Fitting a minibinder to a DtxR-type protein

A phenylalanine sits on one of the target's helices, amid a broad patch of leucines, isoleucines and other oily side chains. It belongs to an HTH DtxR-type domain-containing protein from a marine sediment metagenome, and a 94-residue minibinder was modelled against it. All structures and binding effects described here were computed, and none was measured.

The target, possibly one domain of the full protein: METVDSALKKIPESQQRYLDAIYLISKTKKAGWVSNKEIKEFLKVRPSSVTNMLRQLKEGGFISWAPRKGIRLTKEGKKVATRLEQIDSLLRDFFSTILKIKDEELVTSLSCAVEHHIFEQKDEVYQNLKKFIGKREDILKCLEELDDSE

The starting binder: DEKKVNVLIIVFIRFIRFLNDLSAAVNDDDDDDDDDDEIRELFDEARRYYRQGRREIRKYRRKGNYKELYKVLIKYIVKFLSILVRIFAKLQQQ

This is the structural model for those sequences.
């Protein structure tokens, strides 16, 4: 029914990565202001890439950019970043506790690679995944019989 | 990176193994419900993706094309996850 929501602007993967980075850095900040340098170092990208992407994010309404204070997420930017972190948390739980992948660096890398695809799906997919992972104790009990974890 | 691809192959195999274990747990009865046919078909779909994925993995591994092999592995892991979510949605509708 709400056609604008169903055709909601698709946020490119590169923008997703920046919003997620800004969110994570901002959680360590008193007022949530994040610097270009911090973003550059977190993502390990060139300074010109940061400036260009921040311009795109500002035009999209996801950040506020104040020359002397830095970057802060808008309400819309925080909604996107929060959903991305929720998806990441669910995927990490699935790969580490259900599939029993012990390499934490791989779990992080794999979750990052898959996260984009889940975010692009309808909200129903996220909600069903959340419910599935929430039953993790029951799932782990089922796996104990047949898992090769030692 | 060959190292990352090898671990993704392990994830691919563990994922289908998990789905097979779940299939056994879900189909462990001659319940009076026939609505399990949709769930059974979803598990069969996952097994078809597994066979397709194995063939593609062999192909690109034989050629040493690790860049394509990485993409193939992510593709099938996403397919398995999608199927899992659909199975769980059906299980909730009892």
């Amino acid at each position: 029914m709400e056609t604008v929501d169903s055709a909601l602007k698709k946020i490119p993967e590169s923008q997703q990565r920046y919003l997620d980075a800004i969110y994570l850095i901002s959680k360590t900040k008193k007022a949530g202001w994040v610097s270009n340098k911090e973003i550059k170092e977190f993502l390990k990208v060139r300074p010109s890439s940061v400036t260009n992407m921040l311009r795109q994010l500002k035009e999209g309404g996801f950040i506020s950019w104040a020359p002397r204070k830095g970057i802060r997420l808008t309400k819309e930017g925080k909604k996107v970043a929060t959903r991305l972190e929720q998806i990441d948390s669910l995927l990490r739980d699935f790969f580490s506790t259900i599939l029993k992948i012990k390499d934490e660096e791989l779990v992080t890398s794999l979750s990052c690679a898959v996260e984009h695809h889940i975010f692009e799906q309808k909200d129903e997919v996220y909600q069903n995944l959340k419910k599935f992972i929430g039953k993790r104790e029951d799932i782990l009990k089922c796996l104990e019989e047949l898992d090769d974890s030692e | 990176d060959e190292k990352k691809v090898n671990v993704l192959i392990i994830v691919f195999i563990r994922f289908i193994r998990f789905l097979n274990d779940l299939s056994a747990a879900v189909n462990d009865d001659d319940d009076d419900d026939d609505d399990d046919d949709e769930i059974r078909e979803l598990f069969d779909e996952a097994r078809r993706y597994y066979r397709q994925g194995r063939r593609e993995i062999r192909k690109y591994r034989r050629k040493g094309n690790y860049k394509e092999l990485y993409k193939v592995l992510i593709k099938y892991i996403v397919k398995f996850l999608s199927i899992l979510v659909r199975i769980f949605a059906k299980l909730q509708q009892q």

That phenylalanine is the target's F94, and the binder's first and third helices lay across the patch around it. In each round, a script made replacements in the incumbent, the best binder so far.

Round 1 combined D21S in the first helix with V85I in the third. D21 had grazed the target's L143 and L146, while V85 rested on V125, N128 and L129. Computed binding went up sharply, and this design became the incumbent. S21 kept the light contacts and added the target's D147, while I85 sat on V125 and L129. Removing a negative charge near leucines and an aspartate may have helped, but neither replacement was tried alone.

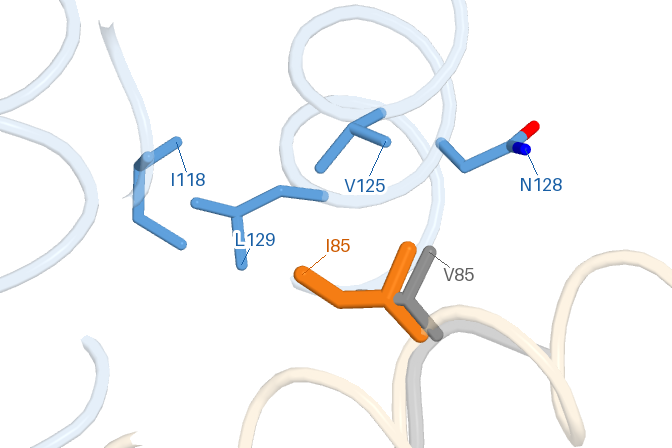
V85I, with the old side chain gray, the new one orange and target residues I118, V125, N128 and L129 blue. Dashes in these pictures mark polar contacts in a single prediction; some don't hold up in repeat predictions, and the text doesn't count them.

Round 2 tried F15E in the first helix, where the phenylalanine lay against the target's F94 and L99. It was predicted to destabilize the complex severely. No reliable bound arrangement emerged, plausibly because burying a charged glutamate among oily residues is costly.

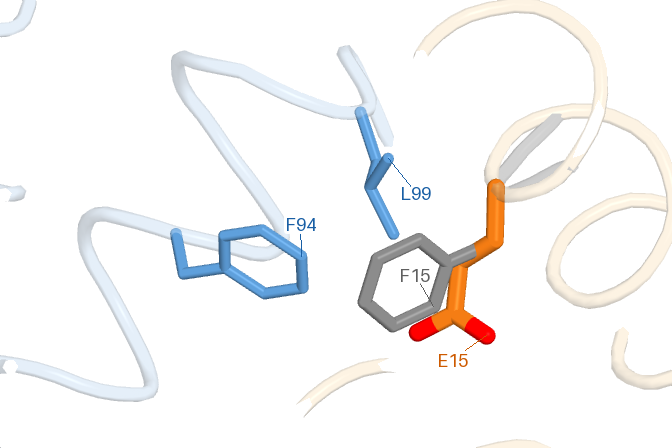
F15E beside the target's F94 and L99.

Round 3 paired I74V and A89I in the third helix. I74 had leaned on the target's A113, and A89 just reached N128. The pair was computed to be highly unfavorable, and the binder could not be placed with confidence. Valine may have left a gap, or isoleucine may have crowded the interface.

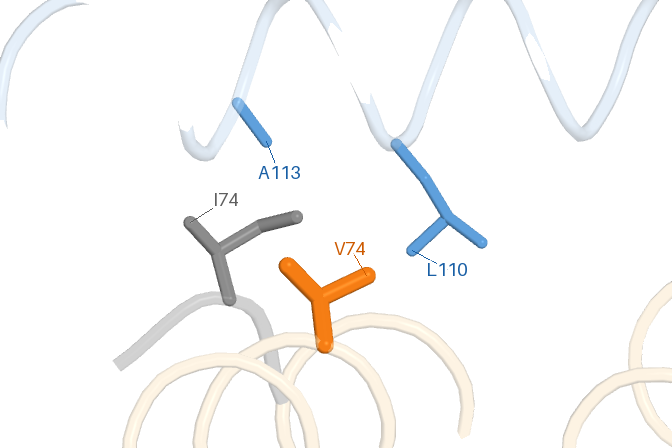
I74V with target residues L110 and A113.

Round 4 made F18Q, replacing a first-helix ring nestled among the target's I98, F132 and L143. Computed binding fell steeply. There was no dependable model of the new contacts, but a polar amide seems a poor match for such nonpolar neighbors.

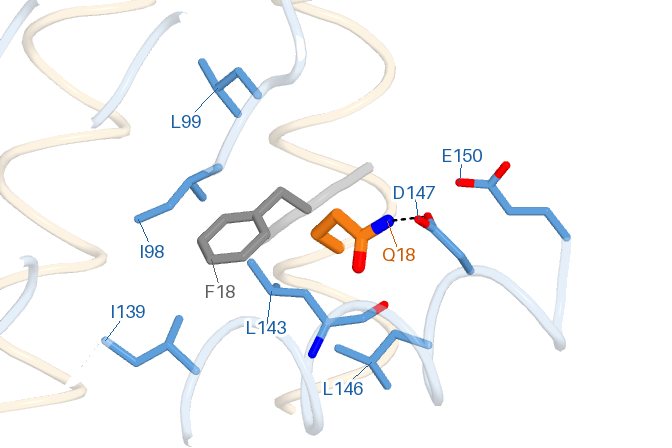
F18Q amid target residues including I98, L99, I139 and L143.

Round 5 put histidine at the same spot with F18H. This was predicted to be very damaging, again leaving the binder's placement uncertain. Histidine is aromatic but smaller and more polar than phenylalanine, so both results suggest a need for hydrophobic bulk here.

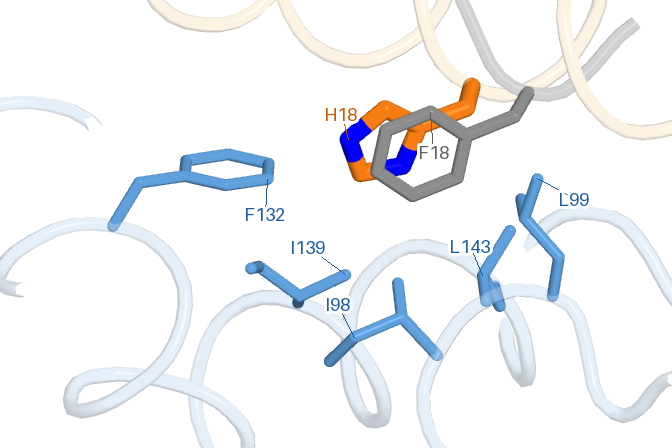
F18H with the target's I98, L99, F132, I139 and L143.

Round 6 brought L81I and F88A to the third helix. L81 had touched the target's F94 and I118, and F88 lay along K131, F132 and K135. Together they were predicted to impair binding greatly. I81 met F94 and V114, while A88 kept only F132. Elsewhere, the binder's R14 lost its hydrogen bond to the target's L99 backbone, F18 left F132, and I77 left F95. The altered shapes may have shifted how both helices sat.

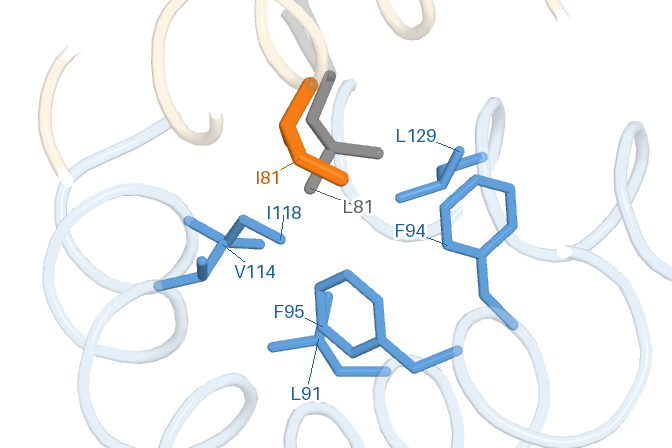
L81I among target residues including F94, V114 and I118.

Round 7 introduced L22W in the first helix, where leucine only brushed the target's L143. It was predicted to improve binding and joined D21S and V85I in the incumbent. W22 settled against the target's F132, so the larger ring probably reached aromatic surface that leucine could not.

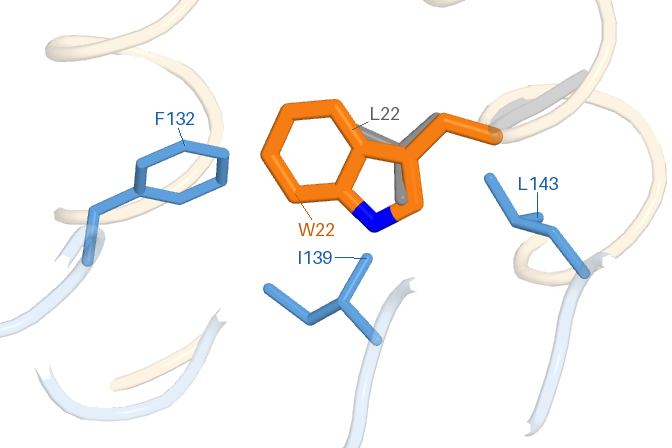
L22W near the target's F132, I139 and L143.

Round 8 tested E56L in the second helix, at a position with no lasting target contact. Computed binding was essentially unchanged, and the replacement was not kept. Leucine also stayed clear of the target, which likely explains the result.

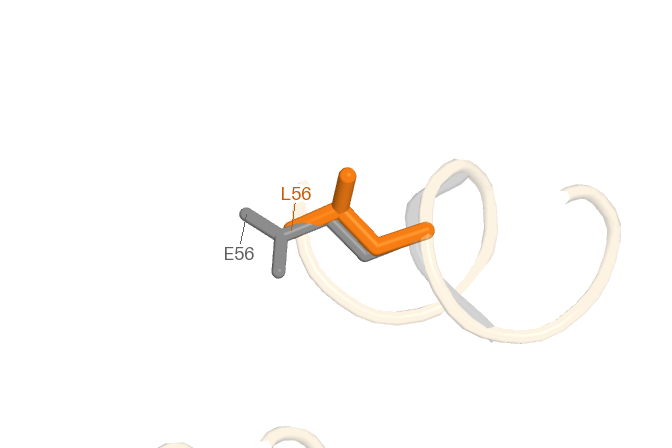
E56L, with no target residue near enough to draw.

Round 9 combined N6D and L8S in the first helix. N6 had no regular partner, while L8 rested on the target's L110. The pair was predicted to be tolerated, but the incumbent stayed. D6 remained unengaged and S8 skimmed the target's L106. The binder's V11 gained contact with the target's F95, and its Y70 formed a hydrogen bond to S109, perhaps offsetting the lost leucine.

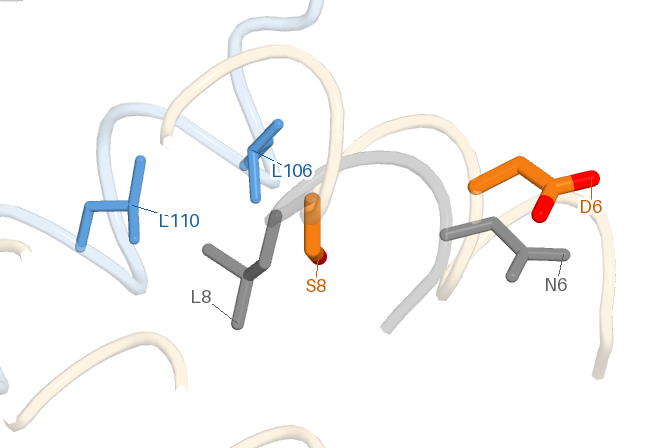
L8S and N6D with target residues L106 and L110.

Round 10 made I77M in the third helix, where isoleucine pressed on the target's F95. Computed binding dropped a long way. M77 only grazed the target's L110, and the binder's V11 lost its contact with that leucine. The longer, more flexible methionine may have disturbed the packing nearby.

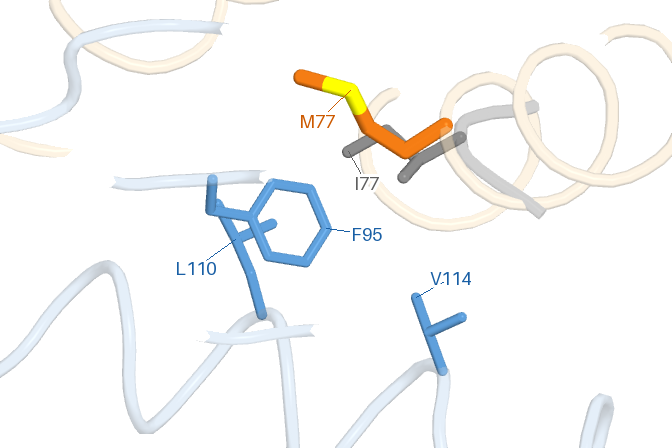
I77M beside the target's F95, L110 and V114.

Round 11 replaced the same isoleucine with I77L. The predicted effect was about neutral, and the incumbent stood. Like methionine, leucine gave up F95 and lightly touched L110, so losing F95 cannot by itself explain the previous round. A compact, branched side chain may be what matters.

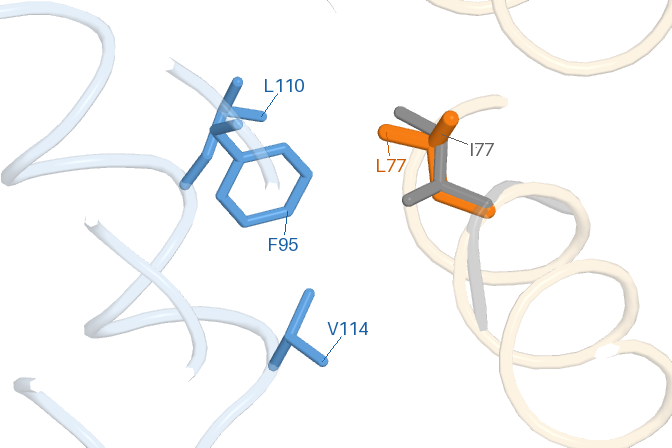
I77L beside the target's F95, L110 and V114.

Round 12 tried L81P, at the leucine lying on the target's F94 and I118. It was computed to be strongly unfavorable. Proline met the target's L91, F94 and F95, but the binder's F15 came away from F94 and L99, and its F18 from F132. Proline cannot donate a helix's backbone hydrogen bond and may have distorted the binding face.

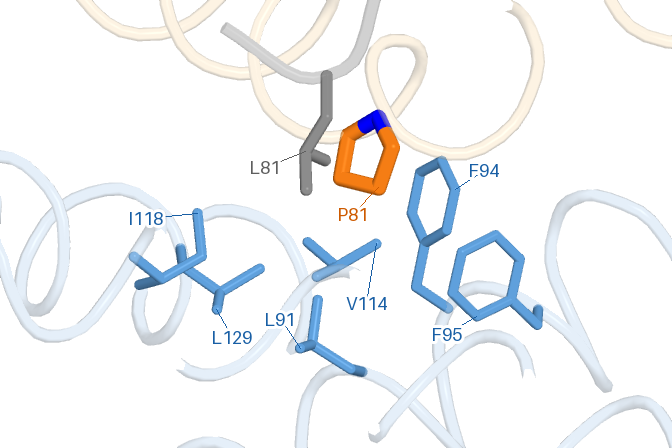
L81P among target residues including L91, F94, F95 and I118.

Round 13 added a hydroxyl, through F15Y, to the ring facing the target's F94 and L99. This was predicted to impair binding badly. Y15 retained only a faint contact with L99. As with glutamate, the site appeared to have no place for a polar group.

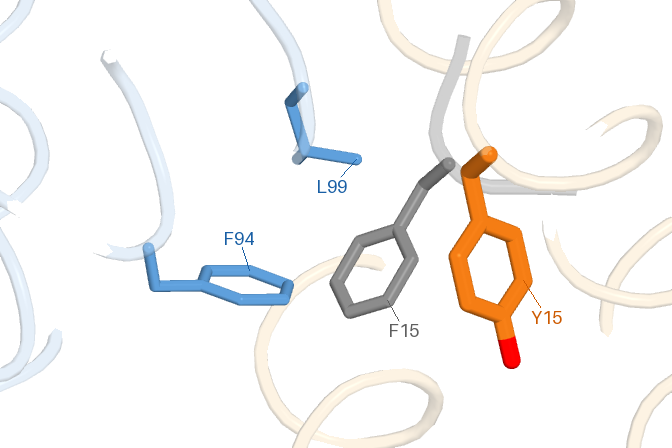
F15Y with target residues F94 and L99.

Round 14 paired R14Q with I85A. In the first helix, R14 had hydrogen-bonded to the target's backbone at L99 and K100 and leaned on I101, while I85 touched V125 and L129. Computed binding held roughly level, and neither replacement was kept. Q14 merely brushed L99 and I101, but A85 retained both partners, suggesting latitude in size there. The binder's I74 gained the target's V114, while its L8 lost L110 and its F18 lost I139. These contacts do not readily explain why so little changed.

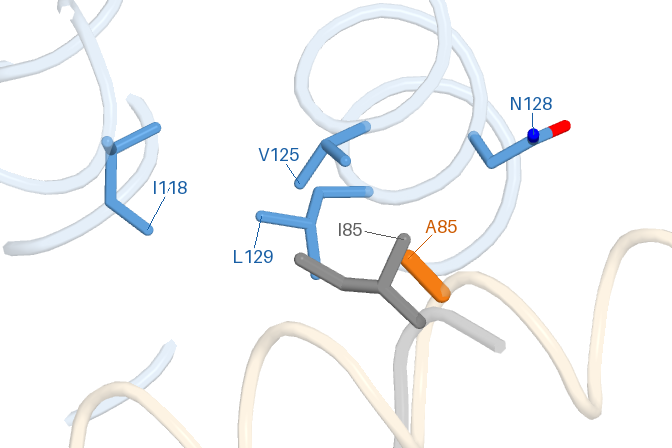
I85A with the target's I118, V125, N128 and L129.

Round 15 combined V7W, at a first-helix valine on the target's L106, with I77M, at the isoleucine on F95. The pair was predicted to destabilize the complex greatly. W7 stayed on L106, and M77 made only glancing contact with F95 and L110. Methionine alone had fared similarly, so the tryptophan's effect remained unclear.

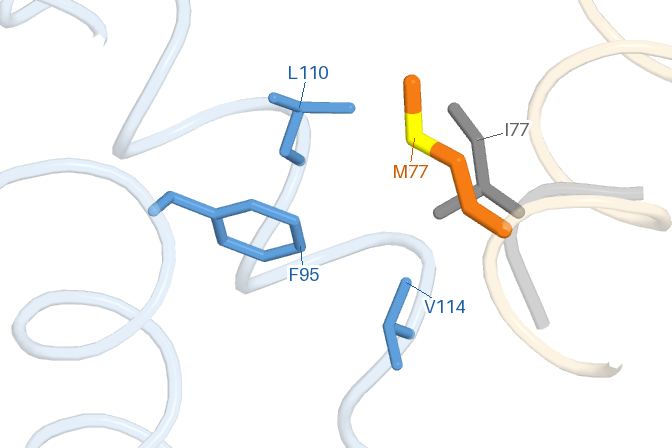
I77M with target residues F95, L110 and V114.

Round 16 made R14K, at the arginine bonded to the target's backbone, and L84S, at a third-helix leucine touching the target's F94 and F132. They were predicted to be tolerated, without displacing the incumbent. K14 just reached L99 and K100, S84 kept F132, and the binder's I85 lost the target's V125. Taken with round 14, this suggests the arginine's hydrogen bonds were dispensable.

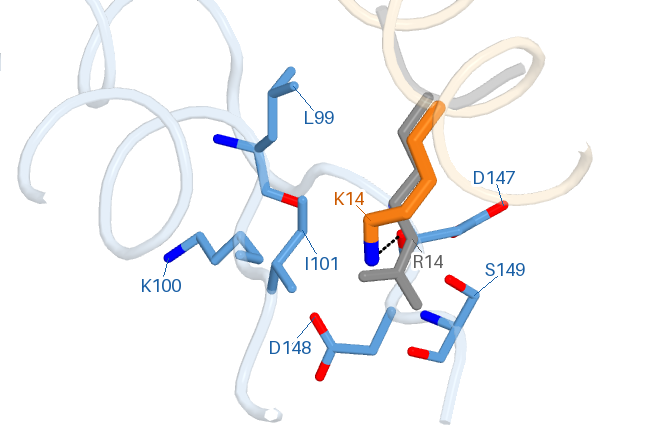
R14K near target residues including L99, K100 and I101.

Round 17 tested F88H, at the ring alongside the target's K131, F132 and K135. Computed binding went down markedly. H88 held K131 and F132 but lost K135, as alanine had. Phenylalanine probably better covered the neighboring ring and the lysines' hydrocarbon stems.

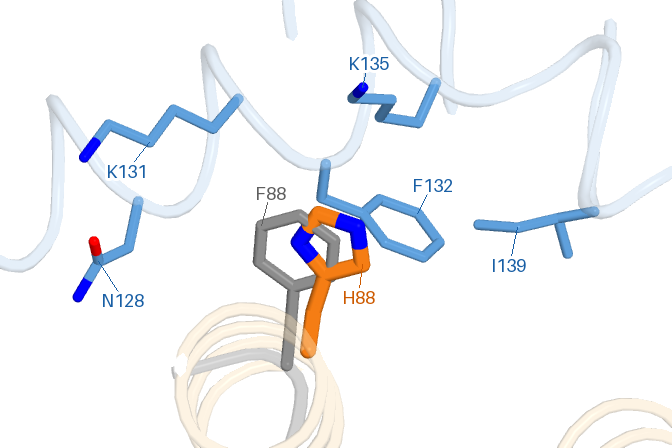
F88H with target residues including K131, F132 and K135.

The best design overall came from round 7. It carried D21S, L22W and V85I, and was predicted to bind far better than the start.

Its sequence: DEKKVNVLIIVFIRFIRFLNSWSAAVNDDDDDDDDDDEIRELFDEARRYYRQGRREIRKYRRKGNYKELYKVLIKYIVKFLSILIRIFAKLQQQ

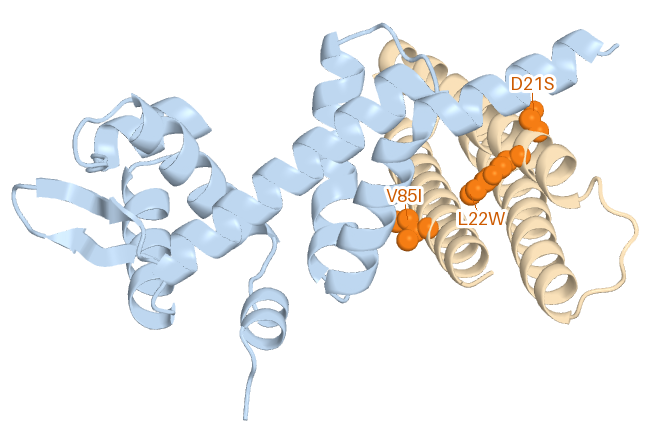
The final complex, with the target pale blue, the binder pale orange and the side chains that differ from the start as orange spheres.

For this target, the predictions favor a hydrophobic face spread over two binder helices. They favor phenylalanine at 15 against the target's F94 and L99, and phenylalanines at 18 and 88 with tryptophan at 22 around its F132. Leucine suits binder position 81, and isoleucine or leucine suits 77. Serine at 21 and isoleucine at 85 are supported only as a pair, while positions 8, 14, 84 and 85 accepted smaller or more polar residues in the combinations tried. The predictions argue against polar groups at 15, 18 or 88, methionine at 77, proline at 81, and the pairings of I74V with A89I and L81I with F88A.